The target is a DUF3617 domain-containing protein from Alphaproteobacteria, possibly just one domain of it: MLRPGLSIAVLVLALAGCGQASQPIRPGEWEISRSEGARNGPGKLRSSSTRCFRNPSREADPSRKIVLEMIGSDRCDAGKVRVSGGRISGALQCPEFYAFSAHEEPTRGRYSAESVEMTVDMPVFGHVLRQTMTARRVGDC

The starting design is a 65-residue minibinder: LSFSDDSFDEEEALEVAEFFRELAEETGDPRFERVAERLAERVPEVAERGENPSIGDLVRDVLQN

Backbone model:
């Protein structure tokens, strides 16, 4: 009976399983935080805001649309950004940064129904400038 | 840095210049310091002329010249 969170964790977690690989992002009110800094540095919080994301077309999986709205980049092409299966991958293509980013800003992350965490990396002078976005659902709107 | 398409904001542009100074200290790469210096010089010029570039356009201009 020993509370072997070990045994219990192993048995329950292994059997109940991982569950679903992902769930679609839930529309609603989300708190979004953004930070920036060198990839190997601590990063610095640059903004924190709350915004409502809706699914008026009632798509079964609005995750890509909502993630792109969270990114909010009107000057970037997101055609190579994939959002599926709880993962974000690919690259943004932002012409305004072509002077120091060849053609792509690597983009990656994870999401669930109520959380998003992602990074966008910009190569600059042989260093990597990292922007991090974290978002959490805080309610209905 | 600048993913917004907002108009020019002098205080925000100077904060971006300070960010590049921090990168220069963190990385040891003097090119970041030069970017910060050029931004600090350009910001008052842009403000005086009443032009309205985005921060991203300003940074790109400094990096290309």
């Amino acid at each position: 009976m020993l509370r072997p969170g070990l045994s219990i964790a192993v048995l329950v977690l292994a059997l109940a399983g991982c569950g679903q690989a992902s769930q679609p992002i839930r529309p609603g009110e989300w708190e979004i935080s953004r930070s920036e800094g060198a990839r190997n540095g601590p990063g610095k919080l640059r903004s924190s805001s709350t915004r409502c994301f809706r699914n008026p077309s009632r798509e079964a999986d609005p995750s890509r649309k909502i993630v792109l709205e969270m990114i909010g980049s009107d000057r970037c092409d997101a055609g190579k950004v994939r959002v599926s299966g709880g993962r974000i991958s690919g690259a943004l293509q932002c012409p305004e940064f072509y002077a120091f980013s060849a053609h792509e800003e690597p983009t990656r992350g994870r999401y669930s129904a109520e959380s998003v965490e992602m990074t966008v990396d910009m190569p600059v002078f042989g260093h990597v400038l990292r922007q991090t976005m974290t978002a959490r659902r805080v309610g209905d709107c | 840095l600048s993913f917004s398409d907002d108009s020019f904001d002098e205080e925000e542009a100077l904060e971006v210049a300070e960010f590049f100074r921090e990168l220069a200290e963190e990385t040891g790469d003097p090119r970041f310091e030069r970017v910060a210096e050029r931004l600090a010089e350009r910001v008052p010029e842009v403000a005086e002329r009443g032009e309205n570039p985005s921060i991203g356009d300003l940074v790109r201009d400094v990096l290309q010249n």

The structures and binding effects described here are all predictions and may be mistaken.

The binder has three helices and an N-terminal loop, from which F3 rests on target F97 and Q131. In helix 1, F19, L23 and E26 lie across target strand residues E36, G37, A38 and L129, while E22 forms a salt bridge with target K44. Binder T27, D29, R31, F32 and V35 gather around target V124, F125 and H127. In helix 3, D57 pairs with target R75, R60 lies against target E96, and L63 meets target A99, F100 and F125.

Each candidate is built on the reference, meaning the best design so far, and compared with it. Changes always name binder residues.

## Candidate 1: L1E

L1, at the tip of the binder's N-terminal loop, only grazes target E36, M122 and Q131. Against the reference, the L1E variant ties on predicted affinity. The glutamate brushes target R75, the pose shifts, and binder E26 gains a hydrogen bond to the backbone of target A38. Neither side chain makes firm contact, which may explain the tie. The change is not kept.

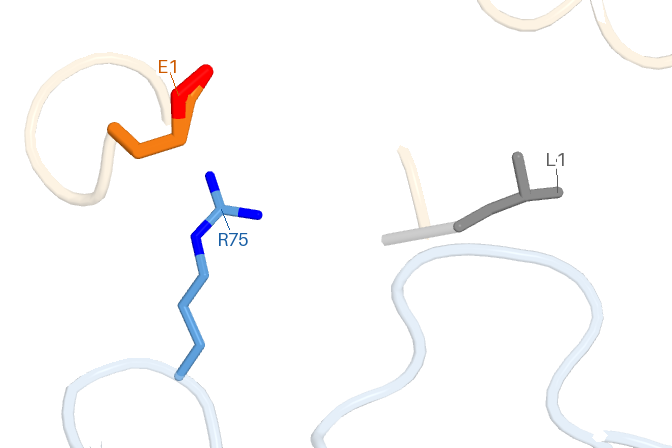
L1E superposed near target R75, with the old side chain in gray, the new one in orange and target residues in blue. Each close-up shows one of several predicted models, with close polar atoms joined by dashes; the text goes by what most predictions agree on, which may be fewer bonds.

## Candidate 2: R60K

R60 in binder helix 3 lies against target E96. For the R60K variant, the predicted strength of binding shrinks. No reliable pose emerges, and arginine stays. Lysine keeps the positive charge, so arginine's longer reach or flat guanidinium group may be what matters here.

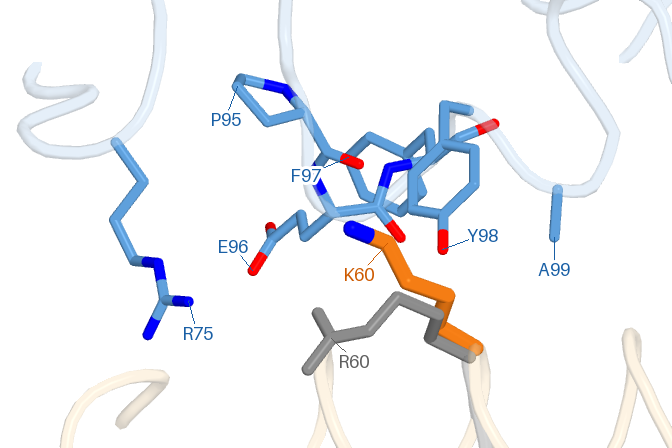
R60K superposed beside target R75, E96 and F97.

## Candidate 3: L1M+F19E

Binder L1 lightly touches target E36, M122 and Q131, and F19 in helix 1 covers target E36, G37 and L129. Modelling places L1M+F19E below the reference. The variant's position on the target is uncertain, and both changes are dropped. Replacing an aromatic ring with an acid next to target E36 is a plausible cause, but neither change is tested alone.

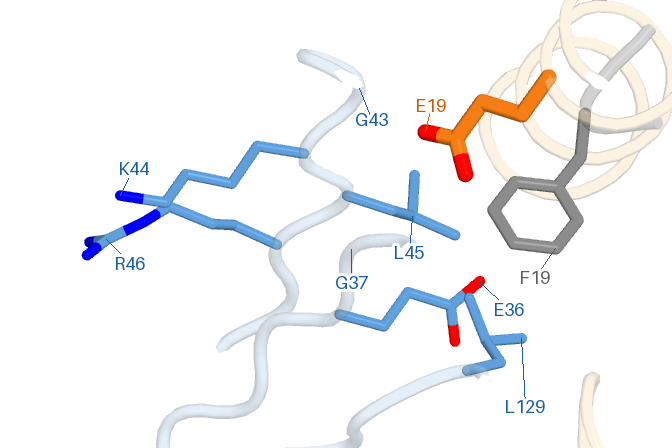
F19E among target E36, G37, L45 and L129.

## Candidate 4: L23D

L23 in binder helix 1 sits on target A38 and L129. If the binder takes on L23D, its engagement with the target is predicted to be preserved. In a shifted pose, the aspartate still meets L129 and forms a salt bridge with target R46, but comes close to the like-charged target E36. Attraction and repulsion may roughly cancel. The reference keeps leucine.

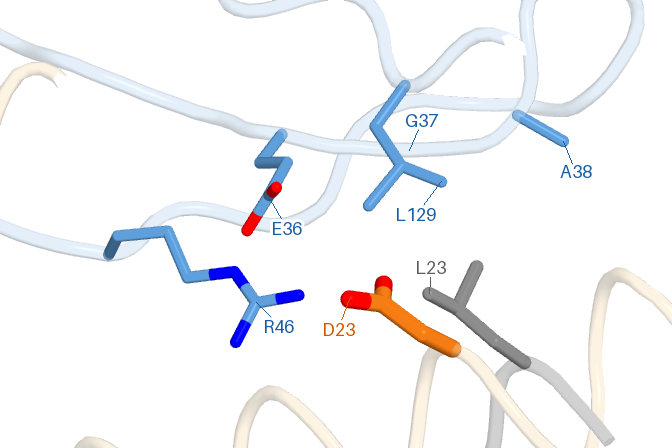
L23D with target E36, A38, R46 and L129.

## Candidate 5: E12R

E12 in binder helix 1 has no lasting contact with the target. The predicted binding verdict for E12R is an improvement. The arginine lies along target L45 and hydrogen bonds to the backbone of target R46. The pose shifts as well, bringing binder L1 onto target E36, and binder S2 against target R34 and into a hydrogen bond with E36.

Arginine probably suits this strand because its long stem can rest on leucine while its tip donates to the backbone. E12R becomes the reference.

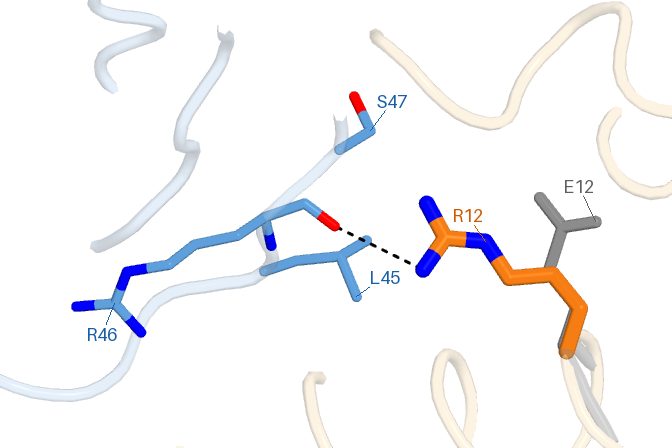
E12R superposed next to target L45, R46 and S47.

## Candidate 6: R12A

Binder R12 now contacts target L45 and the R46 backbone. Against the reference, the R12A variant loses on predicted affinity, and it has no dependable pose. Alanine removes the acid just as arginine does, so the earlier gain seems to come from what arginine adds. R12 stays.

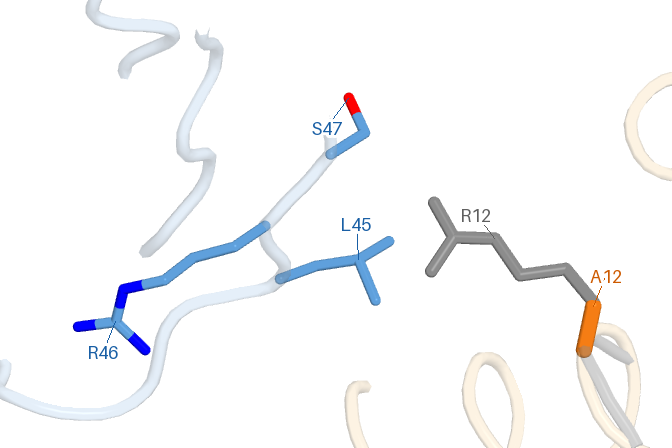
R12A superposed by target L45, R46 and S47.

## Candidate 7: L63T

L63 in binder helix 3 leans on target F100 and F125. For the L63T variant, the computed strength of binding persists. The smaller threonine only skims target Y98 and A99, while binder E22 comes to rest on target K44. Losing the two aromatic contacts has little apparent cost, which the contacts do not clearly explain. The change is set aside.

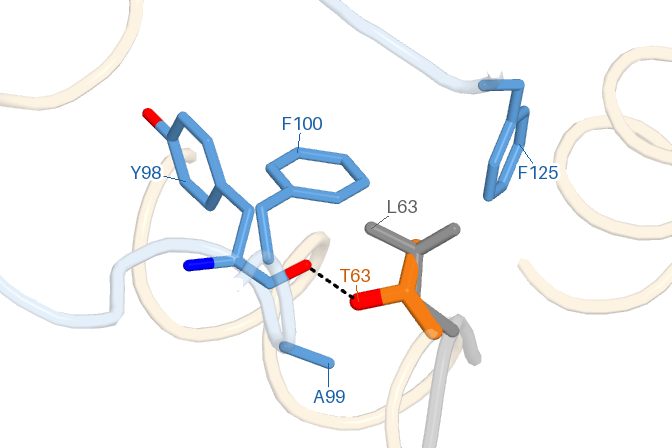
L63T near target Y98, A99, F100 and F125.

## Candidate 8: L23Y+R31I

Binder L23 touches target A38 and L129. R31 in helix 2 lies against target F125 and hydrogen bonds to its backbone. Modelling puts L23Y+R31I far below the reference, with no trustworthy pose. Tyrosine may crowd the strand surface, and isoleucine's side chain cannot hydrogen bond, but the two effects cannot be separated here. Neither change is kept.

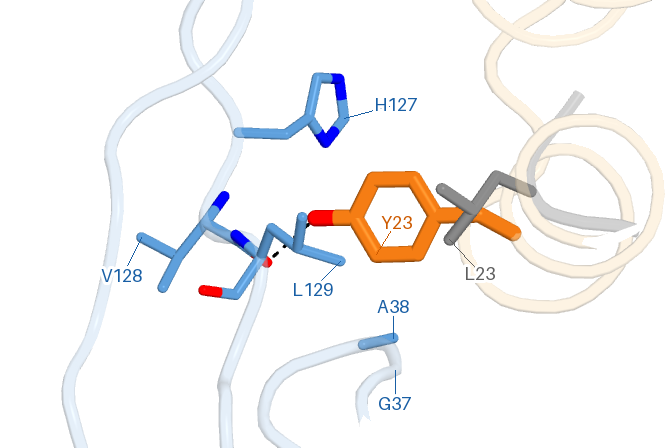
L23Y beside target A38, H127 and L129.

## Candidate 9: E26S

In the reference, E26 of binder helix 1 touches target P42 and hydrogen bonds to the backbone of target G43. With E26S, engagement with the target is expected to hold steady. Serine keeps the proline contact without the hydrogen bond, and binder F19 picks up G43. That bond to a glycine-rich loop appears dispensable. The reference is unchanged.

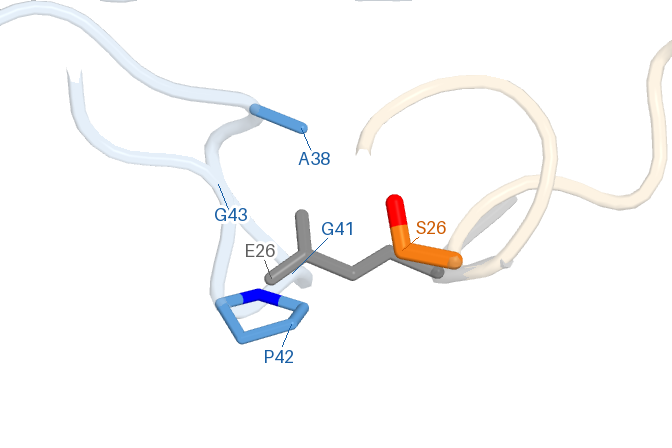
E26S at target G41, P42 and G43.

## Candidate 10: F3I

F3 in the binder's N-terminal loop now rests on target L45. The predicted verdict for F3I is steady binding. The isoleucine's backbone hydrogen bonds to target E36, while binder S2 lets go of target R34. In this arrangement the loop seems able to trade one modest contact for another. Phenylalanine remains.

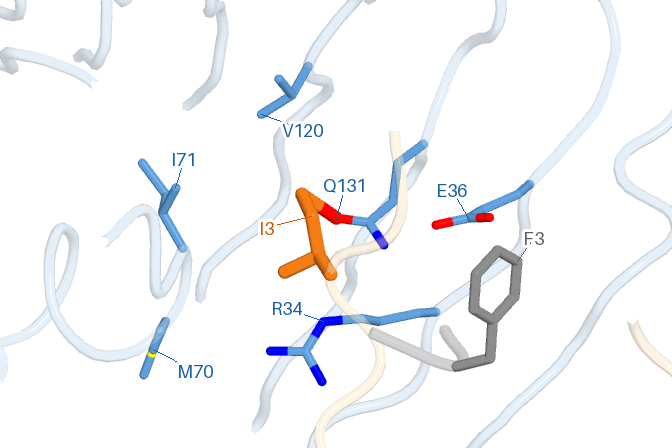
F3I superposed near target R34, E36, I71 and V120.

## Candidate 11: E22T+Q64A

Binder E22 in helix 1 now only brushes target G43 and K44, and Q64 in helix 3 does the same with target Y98 and A99. Against the reference, E22T+Q64A wins on predicted affinity. T22 stays marginal near G43, A64 settles on Y98, and binder E15 gains contact with target L45.

Shortening two long polar side chains at the rim may allow a closer fit, though neither can be credited separately. Both join E12R in the new reference.

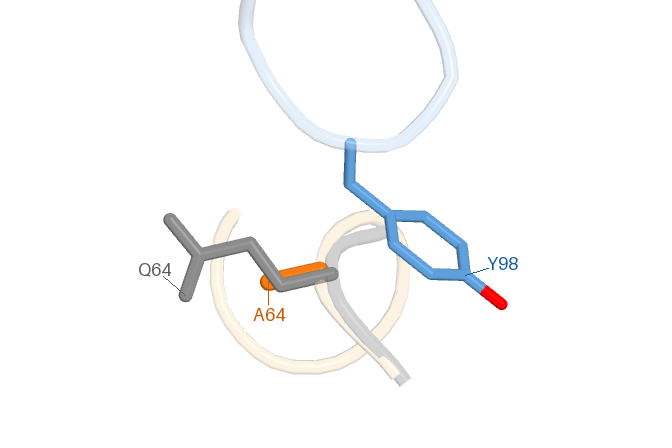
Q64A superposed against target Y98.

## Candidate 12: R12E

Binder R12 hydrogen bonds to the backbone of target R46. For the R12E variant, the predicted strength of binding shrinks sharply, and no pose can be assigned with confidence. This restores the starting residue, whose carboxylate cannot donate a hydrogen bond. E22T and Q64A do not appear to compensate, and arginine is retained.

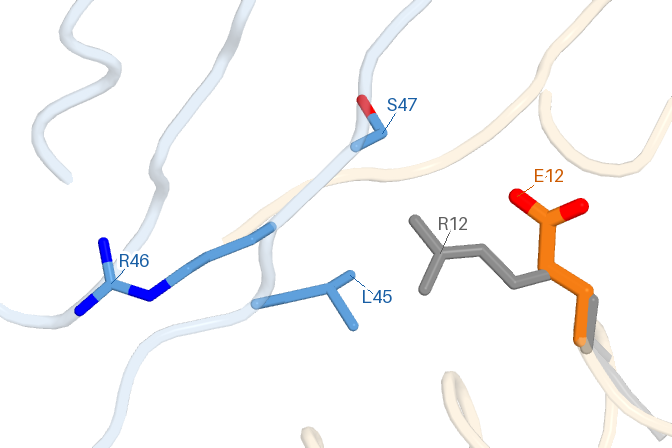
R12E superposed alongside target L45, R46 and S47.

## Candidate 13: R31Y

Binder R31 contacts target F125 and hydrogen bonds to its backbone. Modelling places R31Y far below the reference, and the variant's placement is unresolved. An aromatic ring might seem a natural partner for phenylalanine, but rigid tyrosine probably cannot reproduce arginine's combination of side-chain contact and backbone bond. The change is discarded.

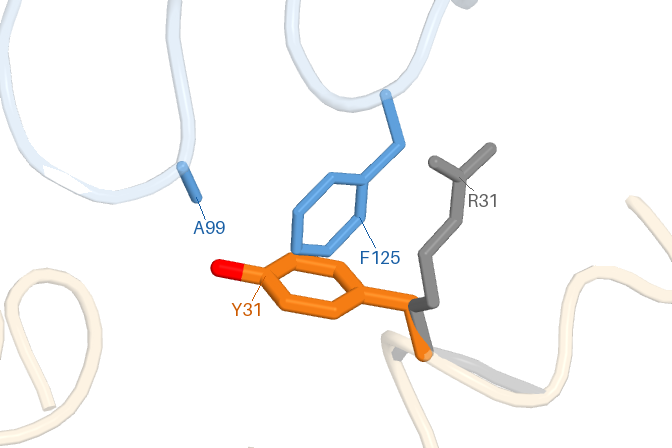
R31Y superposed near target A99 and F125.

## Candidate 14: D29M

D29, in the loop between binder helices 1 and 2, touches target H127 and hydrogen bonds to it. If the binder takes on D29M, its engagement is predicted to be severely impaired. The model offers no reliable pose. Methionine is a poor substitute for a carboxylate as a histidine partner, and losing aspartate may also unsettle the turn into helix 2. D29 stays.

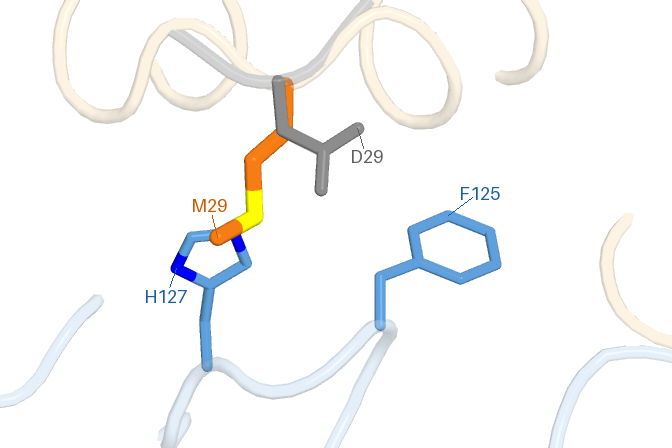
D29M superposed by target F125 and H127.

## Candidate 15: R31D

Binder R31 again starts with both side-chain contact and a backbone hydrogen bond to target F125. The predicted verdict for R31D is worsened binding. Aspartate still touches F125 but loses the bond, and a salt bridge gained between binder D57 and target R75 does not make up the difference. Together with the tyrosine and isoleucine variants, this suggests that the position needs a long hydrogen-bond donor. R31 is kept.

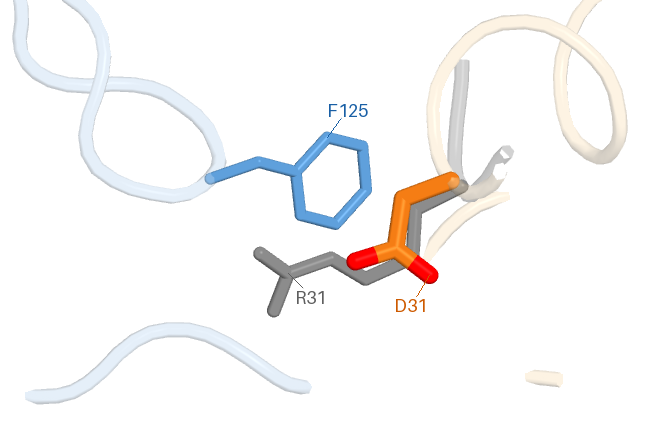
R31D against target F125.

## Candidate 16: S2L

S2 in the binder's N-terminal loop touches target R34, hydrogen bonds to target E36, and makes backbone hydrogen bonds with E36 and target S47. Against the reference, S2L wins on predicted affinity by a wide margin.

The leucine nestles among target F97, F100 and M122, and the loop rearranges. Binder F3 leaves target L45 for I71 and G72, while binder L1 exchanges its packing on target E36 and M122 for a backbone hydrogen bond to E36. Burying two adjacent hydrophobic side chains probably outweighs the lost polar contacts. S2L is carried into the reference.

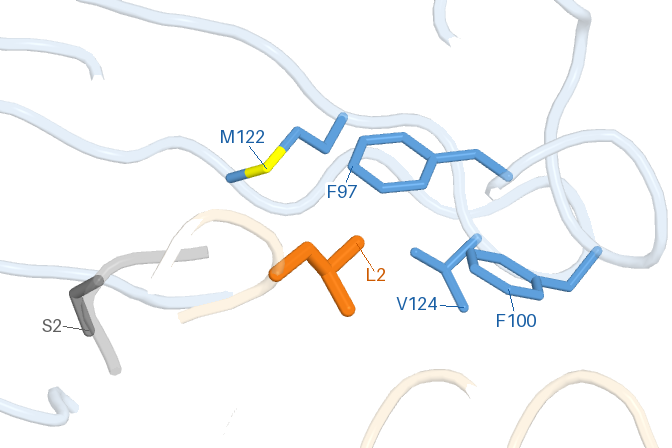
S2L superposed among target F97, F100, M122 and V124.

## Candidate 17: R12E

In this reference, binder R12 lies on target L45 and hydrogen bonds to the R46 backbone. For R12E, the predicted strength of binding falls steeply. The glutamate finds no stable partner. Binder L2 also loses target F97 and F100, and binder F3 loses target I71, which suggests that R12 helps hold the N-terminal loop in its site. The reversal is not adopted.

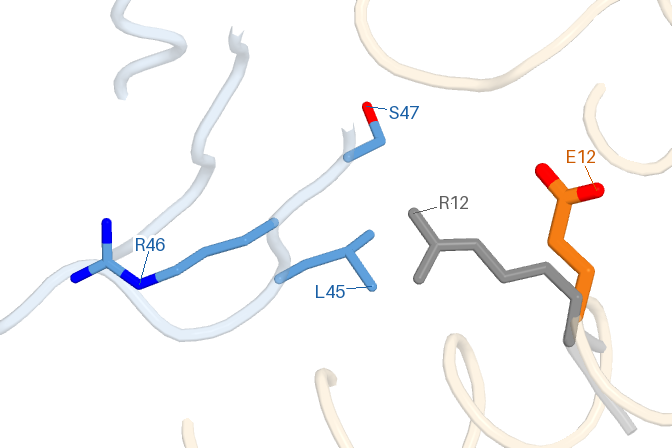
R12E next to target L45, R46 and S47.

## Candidate 18: F3A+D29Y

Binder F3 now fills a pocket lined by target I71, G72, S73, C76, L92, C94, F97, V120 and M122, and binder D29 hydrogen bonds to target H127. Modelling ranks F3A+D29Y far below the reference, without a dependable pose. Alanine would leave the pocket mostly empty, but replacing D29 alone is already very costly in candidate 14, so the loss cannot be pinned on F3A. Both changes are dropped.

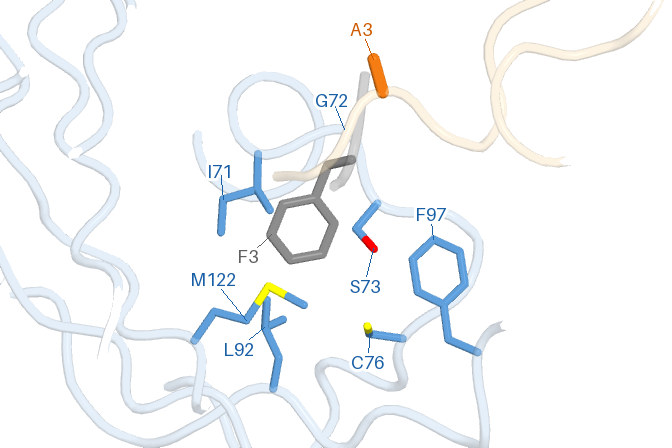
F3A among target I71, C76, L92, F97 and M122.

## The final design

The best design is candidate 16, carrying S2L+E12R+E22T+Q64A. It is predicted to bind far better than the start, with a confidently modelled interface.

Its sequence is: LLFSDDSFDEERALEVAEFFRTLAEETGDPRFERVAERLAERVPEVAERGENPSIGDLVRDVLAN

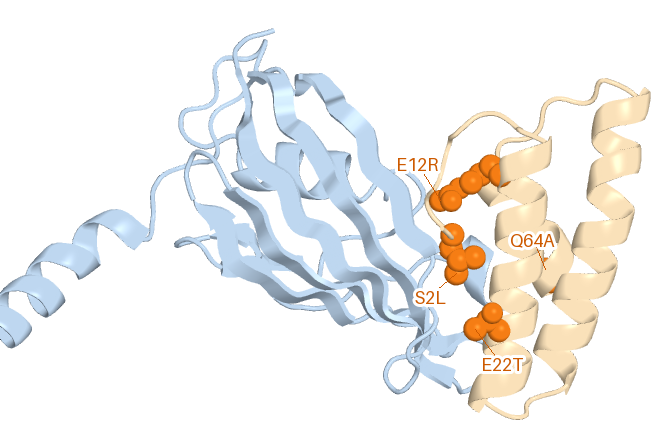
The final complex, with the target in pale blue, the binder in pale orange and side chains that differ from the start as orange spheres.

## What the target wants

The predictions favor hydrophobic side chains in the binder's N-terminal loop, with leucine at position 2 against target F97, F100 and M122. F3 fills the neighboring pocket, although its contribution in that pose is never isolated.

They also favor three specific polar contacts: binder R12 to the target R46 backbone, R31 to the F125 backbone and D29 to H127. Each of these binder residues also presses against the target, and every replacement tried weakens predicted binding. Acids at 12 or 31, alanine at 12, tyrosine at 31 and bulky nonpolar residues at 29 are the choices to avoid.

At binder position 60, near target E96, arginine is preferred to lysine. F19 is worth keeping over the target strands, on the weaker evidence of a double change, and the smaller T22 and A64 are favored as a pair. Binder positions 1, 23, 26 and 63 each accept a polar substitute in the designs where it is tried, but with no predicted gain.